# Reading a nanobody interface, change by change

The starting design is a 117-residue nanobody that lies against a mostly helical face of a sporulation protein from Evtepia gabavorous. All structures and binding effects here are computed, not measured, and may be mistaken.

Target (possibly one domain): MKLILQSTLRSLGITEKYAGFSLAVTAISLCFERPSRLRSVTKEVYWETAELHGCNRSDVERNIRTVIHHAWKVNRPGLQALSEYPLLAPPSVSDFLQIMVSHLKKAMLPIQGTNAG

Starting nanobody: QVQLQESGGGLVQPGGSLRLSCAASGFTLINSPNRWYRQAPGEEREFVAFILGIFEVTNYADSVKGRFTISRDNGKNTLYLQMNSLKPEDTAVYFCVASLSPGRKSWGQGTQVTVSS

Structure prediction before any mutation:
Amino acid sequence: MKLILQSTLRSLGITEKYAGFSLAVTAISLCFERPSRLRSVTKEVYWETAELHGCNRSDVERNIRTVIHHAWKVNRPGLQALSEYPLLAPPSVSDFLQIMVSHLKKAMLPIQGTNAG
Amino acid sequence: QVQLQESGGGLVQPGGSLRLSCAASGFTLINSPNRWYRQAPGEEREFVAFILGIFEVTNYADSVKGRFTISRDNGKNTLYLQMNSLKPEDTAVYFCVASLSPGRKSWGQGTQVTVSS
Repeated sequence: MKLILQSTLRSLGITEKYAGFSLAVTAISLCFERPSRLRSVTKEVYWETAELHGCNRSDVERNIRTVIHHAWKVNRPGLQALSEYPLLAPPSVSDFLQIMVSHLKKAMLPIQGTNAG
Repeated sequence: QVQLQESGGGLVQPGGSLRLSCAASGFTLINSPNRWYRQAPGEEREFVAFILGIFEVTNYADSVKGRFTISRDNGKNTLYLQMNSLKPEDTAVYFCVASLSPGRKSWGQGTQVTVSS
């Protein structure tokens, strides 16, 4: 399902009108393909995202943080539903990336014992 | 052994179309960001487009948006660039690039695209 990532973000209120939308989509996809990037997010995620989009390194984290705070404001229950643990405050960018990757990997796993037919 | 081989370049009139191909061997394209770059004579290499991961996240340089489409055929392990409405300023050597690991990229040898009356 190629659009599940964008659809999930839109369900949180994070839409194409935010500069952080495309940056978040890229950052989440990088982490989905190789979760070990989360151990060094500045170099492995923010700088790579900036290179791919041709923007300043400092803008990536800031713009993604902005859309996370927006999602917290307009759909806190939706954000909480994605998390495996209680969210007491808007998650950091790094935590949000982990939440999204974990959710997407679960959502894309086939159900065990599913009858193909 | 990691290799990228571009093909599909040539001479085309303004307004015409070309489709570039980049066959990859020694690694799987879906596992990394894949990019097209171009270089005109006397100029530095310029980003054109990228495609990323199983979600097929894409982005384009402003100068090519709406005219170029990046895609990937996972079964053939091949990256494509469909170039429509070509202009003289699109004249360049086009390179495909794959990120193998942080800071490590593989580059093709390039294919010449010439847009001239």

Numbering is sequential along each chain, not by an antibody scheme. In the binder's CDR2, F55 nestles among target I4, L5, S29, F32, L104 and M108, while binder L52 rests on target T26, S29 and L30. Binder R35 (CDR1) and K105 (CDR3) both form salt bridges to target E51, and R35 also reaches target E48.

Each candidate changes the binder and is compared with the incumbent, the best design so far.

## CDR2 and its neighbors

Q: What does L52R+G53E do?

A: It ranks far worse, and no reliable pose emerges. Binder L52 lies against target T26, S29 and L30, while G53 grazes target S29 and E33. Arginine probably brings charge into a snug contact, and glutamate may be both crowded and repelled by E33.

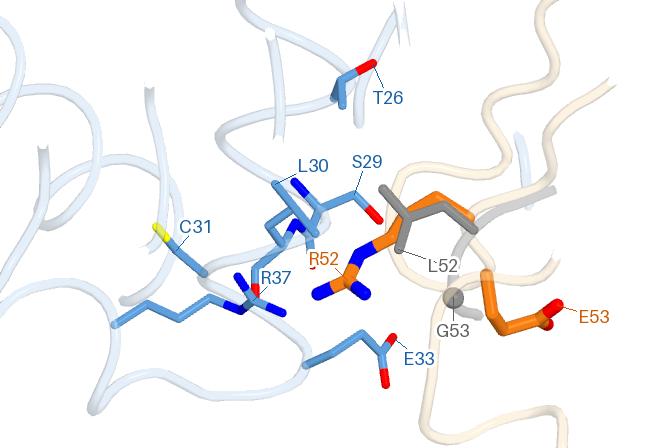
L52R+G53E laid onto the earlier pose near target T26, S29, L30 and E33, with old side chains gray, new ones orange and target residues blue. Throughout, dashed lines are the polar contacts of just the one model drawn; only those that persist from model to model count as bonds in the text.

Q: How does R35N+F55Y fare?

A: Predicted affinity decreases sharply, leaving the placement uncertain. Neutral asparagine cannot reproduce binder R35's salt bridges to target E48 and E51, and tyrosine adds a hydroxyl to F55's largely nonpolar pocket. Either could be responsible.

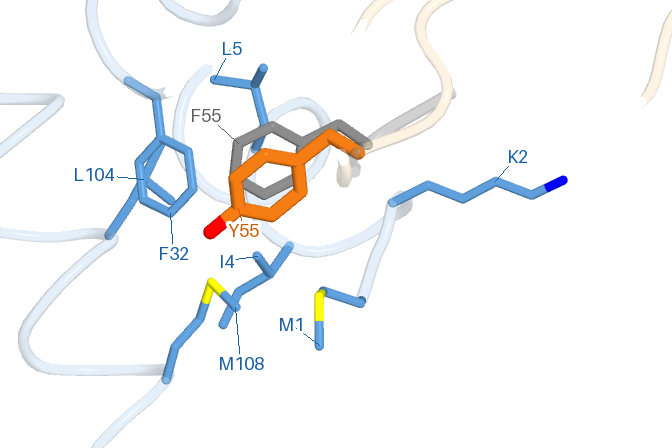
F55Y beside target I4, L5, F32, L104 and M108.

Q: What about L52T+I54K?

A: This candidate ranks far worse and has no dependable pose. Threonine offers less surface than leucine to target T26, S29 and L30. Lysine puts a charge where binder I54 touches the ring of target F32, plausibly a poor trade.

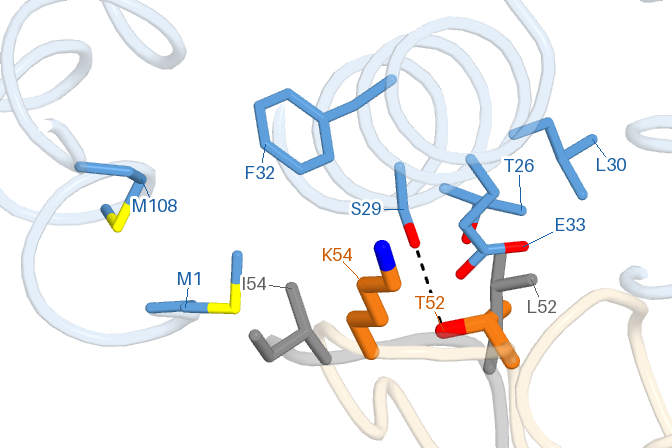
L52T+I54K near target T26, S29, L30, F32 and E33.

Q: Where does F50L+F55I rank?

A: Far below the incumbent, with its binding mode unresolved. Binder F50 leans on target L52 and H53, and F55 occupies the pocket beside target F32. Both replacements stay hydrophobic, suggesting that size or ring shape matters at one or both sites.

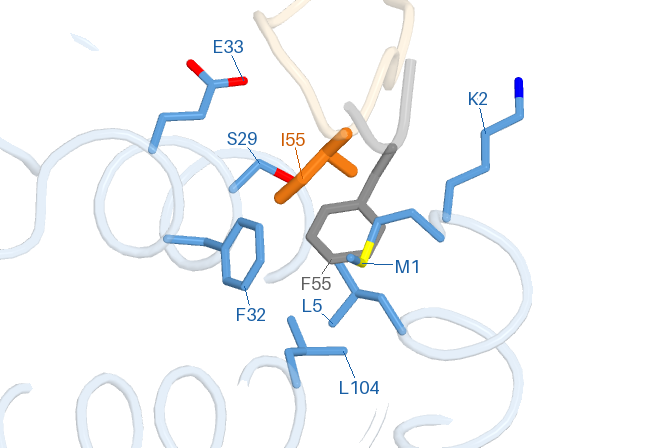
F55I near target L5, S29, F32 and L104.

Q: What follows from F55Y+E56D?

A: The pair is predicted to diminish binding greatly, and no trustworthy pose is found. Tyrosine again adds polarity to the pocket. Aspartate keeps binder E56's charge but may be too short to preserve its salt bridge to target K2.

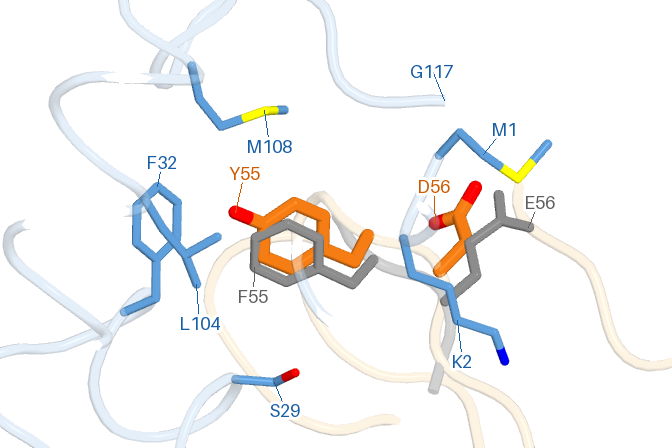
F55Y+E56D near target K2, F32, L104 and M108.

## CDR1, CDR3 and the CDR2 tip

Q: How does P33V+S101N compare?

A: It ranks better and becomes the incumbent. Binder P33 touches target L30 and L52, whereas valine keeps only the latter. S101 has no steady partner, and asparagine just brushes target R34. Binder N31 gains a hydrogen bond to target E33, which may offset lost packing between binder R35, F50 and P102 and target L52, H53 and E44, respectively. Neither change can be credited alone.

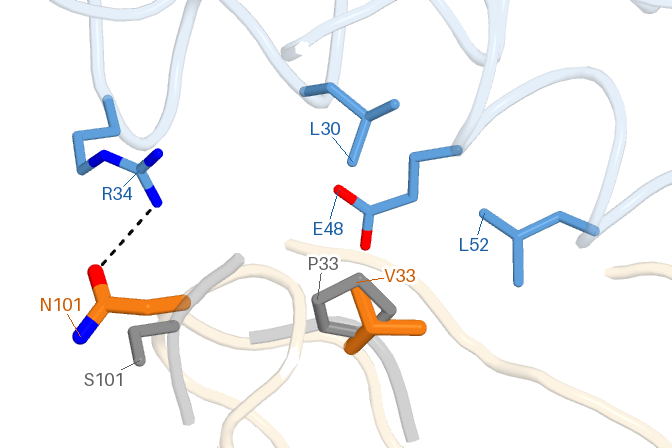
P33V+S101N near target L30, R34, E48 and L52.

Q: What does R35Q+F55D do?

A: Predicted affinity decreases steeply, with no credible pose. Glutamine lacks the charge that pairs binder R35 with target E48 and E51. Aspartate replaces F55's ring with a charge among hydrophobic side chains, which is probably costly.

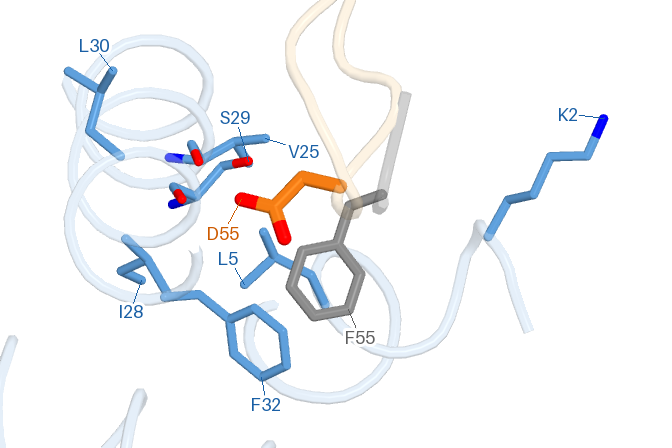
F55D laid onto the earlier pose near target L5, V25, S29 and F32.

Q: What about G53R+P102H?

A: The candidate ranks far worse and cannot be placed reliably. Binder G53 only skims target S29 and E33, as P102 does target E48. Since candidates with either charge at 53 fare badly, that position may simply lack room, though neither was tested alone.

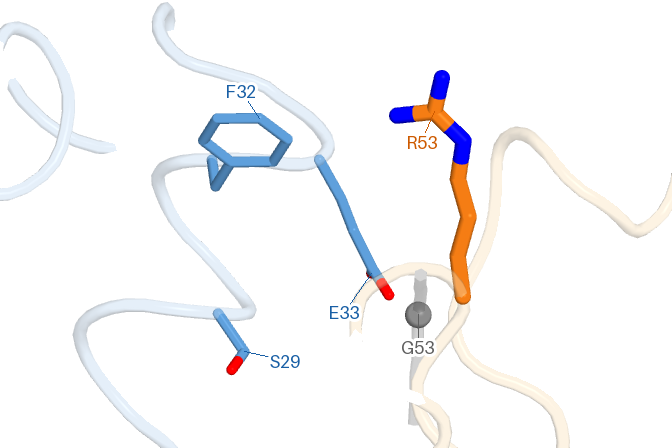
G53R near target S29, F32 and E33.

## CDR2 against the target's helices

Q: How does L52T+I54P fare?

A: It is predicted to diminish binding substantially. Binder T52 hydrogen-bonds to target S29 but gives up leucine's contacts with target T26 and L30. P54 touches target M1, F32 and E33, yet proline has no backbone NH, and the backbone bond to E33 shifts to binder G53. The binder's N31 bond to target E33, E56 bridge to target K2 and F55 contact with target I4 also disappear. The new contacts apparently do not compensate.

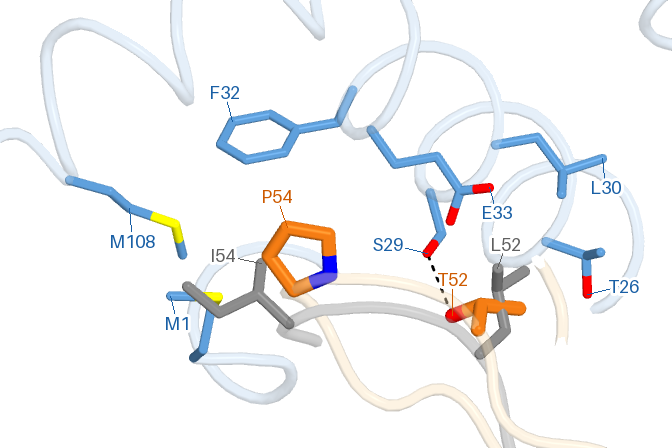
L52T+I54P near target M1, T26, S29, L30, F32 and E33.

Q: Where does N31H+F50L rank?

A: It ranks worse. Binder H31 keeps asparagine's hydrogen bond to target E33, and L50 touches target L52 as phenylalanine does, so the contacts do not explain the drop.

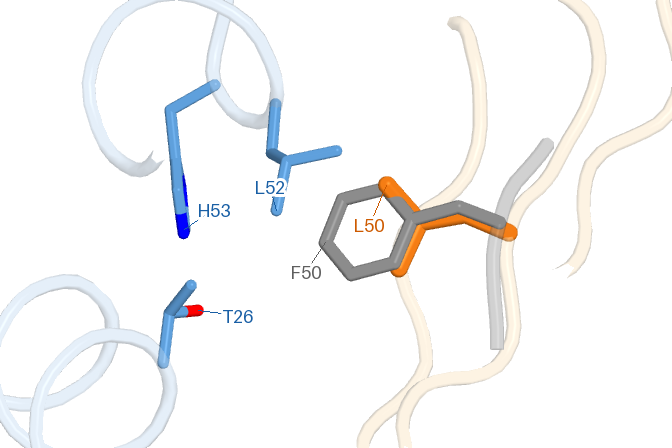
F50L near target T26, L52 and H53.

Q: What follows from F55S+P102K?

A: A large decrease in predicted affinity, and no settled pose. Serine would leave most of binder F55's pocket empty. Lysine replaces a proline that only grazes target E48, and any attraction it offers does not rescue the pair.

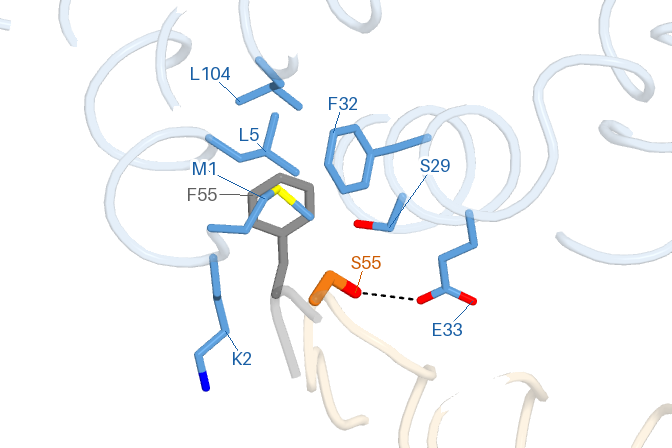
F55S near target L5, S29, F32 and L104.

## The CDR2 tip and CDR3

Q: What does I54V+G103D do?

A: Predicted affinity increases, and this candidate takes over as incumbent. Binder V54 preserves isoleucine's contact with target F32 and backbone bond to target E33. G103 has no steady partner, while aspartate lightly touches target K43, where opposite charges may help. Binder R35 also regains its packing against target L52.

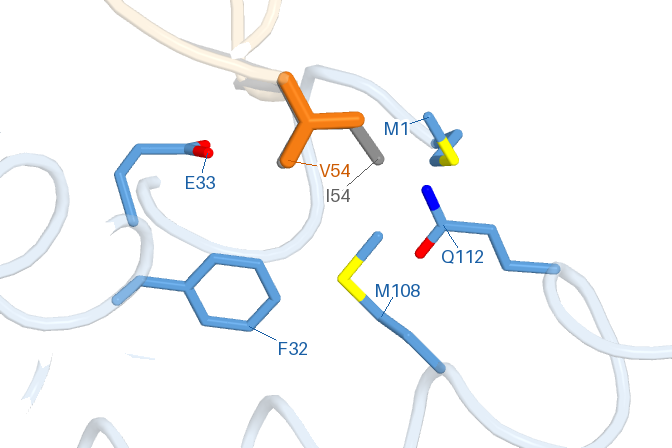
I54V near target M1, F32, E33 and M108.

Q: How does F50L+V54I compare?

A: It ranks far worse. Binder L50 still meets target L52, and I54 adds target M1 and M108 to valine's contacts. However, binder R35 loses its salt bridges to target E48 and E51, which may outweigh the extra packing. Because F50L comes along, this reversal does not isolate valine's contribution.

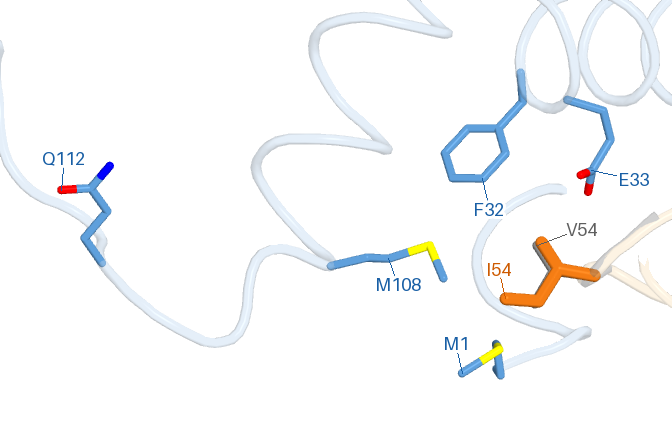
V54I near target M1, F32, E33 and M108.

Q: What about L100W+P102V?

A: The pair is predicted to boost binding and is carried forward. Binder L100 only brushes target R34, whereas W100 makes backbone hydrogen bonds with target R34 and R37. In the incumbent, binder P102 touches target E44; valine instead settles against target K43, W47 and E48. A better-seated CDR3 seems to outweigh losing binder N31's bond to target E33 and R35's bridge to target E48.

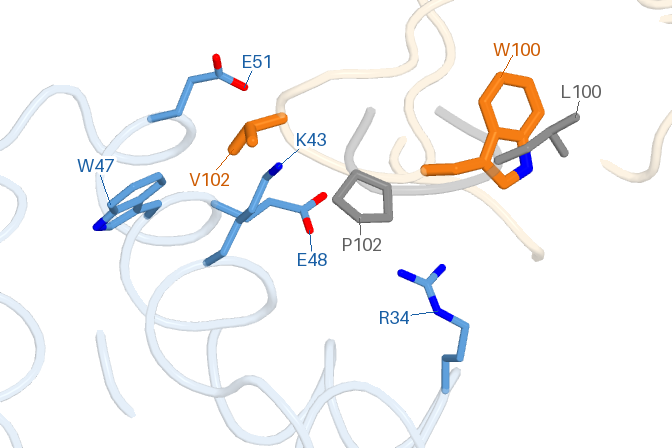
L100W+P102V, with the old binder laid onto the new pose, near target R34, K43, W47 and E48.

## The flanks of CDR2

Q: How does I30A+V57S fare?

A: Predicted affinity decreases markedly. Binder position 30 just skims target E33 with either side chain. S57 exchanges valine's hydrophobic contact with target V25 for a hydrogen bond to target S29, and binder V102 loses touch with target K43. The polar bond seems a poor substitute for the packing.

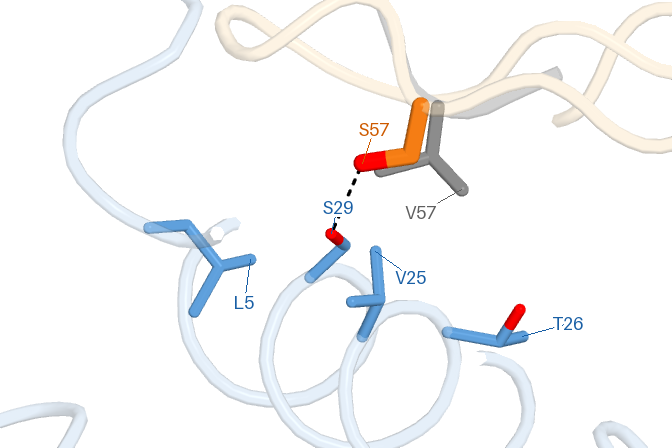
V57S near target L5, V25, T26 and S29.

Q: Where does L52M+S99G rank?

A: It ranks far worse. Binder M52 keeps leucine's contacts with target T26, S29 and L30, while G99 loses serine's faint touch on target E48. Binder W100 drops its bond to target R34, and V102 leaves target K43 and W47, gaining a backbone bond to target E48 and contact with target E51. Glycine may loosen CDR3, though methionine could also contribute.

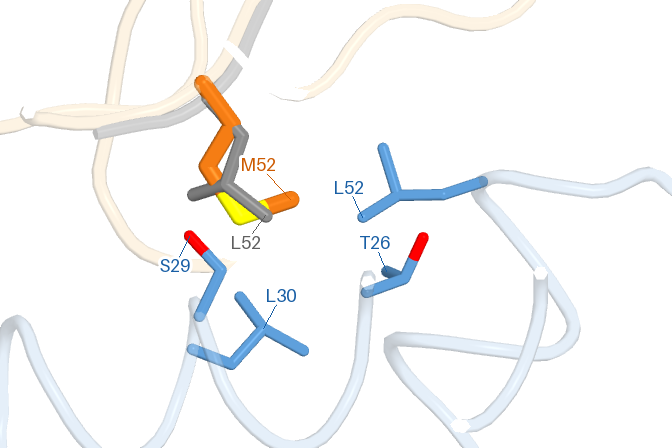
L52M near target T26, S29, L30 and L52.

Q: What follows from I30M+F50Y?

A: The candidate ranks worse. Binder M30, like isoleucine, scarcely reaches target E33. Y50 keeps phenylalanine's contact with target L52 and adds hydrogen bonds to target T26 and H53. The contacts give no clear reason for the decline.

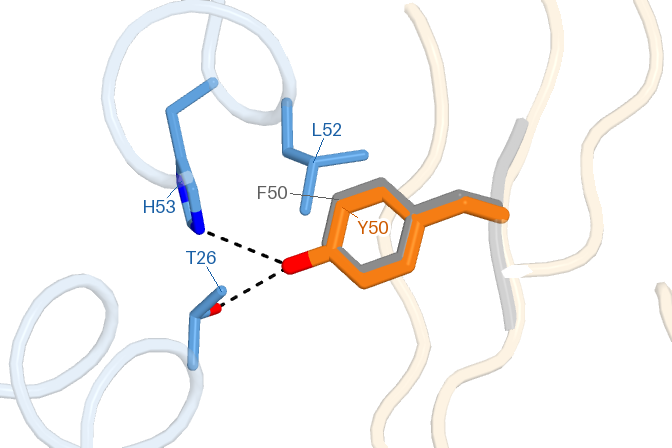
F50Y near target T26, L52 and H53.

## The resulting design

The best design carries P33V+I54V+L100W+S101N+P102V+G103D. It ranks far better than the start, and its interface is predicted with confidence.

Final nanobody: QVQLQESGGGLVQPGGSLRLSCAASGFTLINSVNRWYRQAPGEEREFVAFILGVFEVTNYADSVKGRFTISRDNGKNTLYLQMNSLKPEDTAVYFCVASWNVDRKSWGQGTQVTVSS

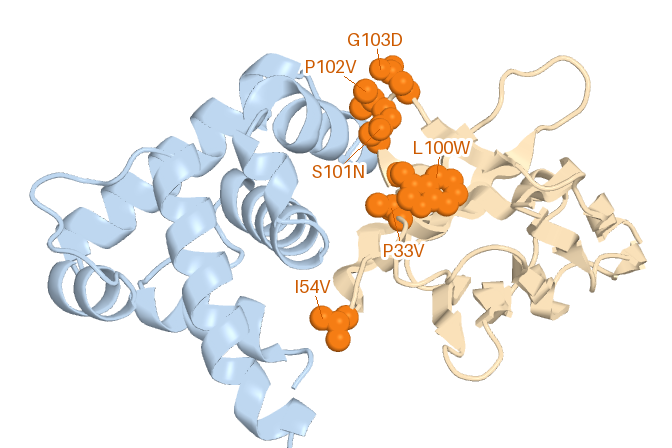
The whole final complex, with the target pale blue, the binder pale orange and side chains that differ from the start as orange spheres.

## What this target wants

Changes came in pairs, so preferences at single positions are inferences.

The predictions favor a hydrophobic CDR2. Binder F55 fills the pocket of target I4, L5, F32, L104 and M108, and binder L52 covers target T26, S29 and L30. Binder V54 meets target F32 while bonding through its backbone to target E33, V57 rests on target V25, and binder V33 and F50 lean on target L52.

They also favor complementary charges around this core: binder R35 and K105 against target E51, binder E56 against target K2, and binder D103, which ends up in a salt bridge, against target K43. In CDR3, they favor W100, with its backbone bonds to target R34 and R37, and a compact nonpolar V102 beside target W47.

The predictions argue against replacing binder F55, L52 or F50, even conservatively, and against neutralizing R35, putting a large charged residue at 53, or using lysine or proline at 54. Trading hydrophobic packing for a hydrogen bond to target S29 also looks unfavorable.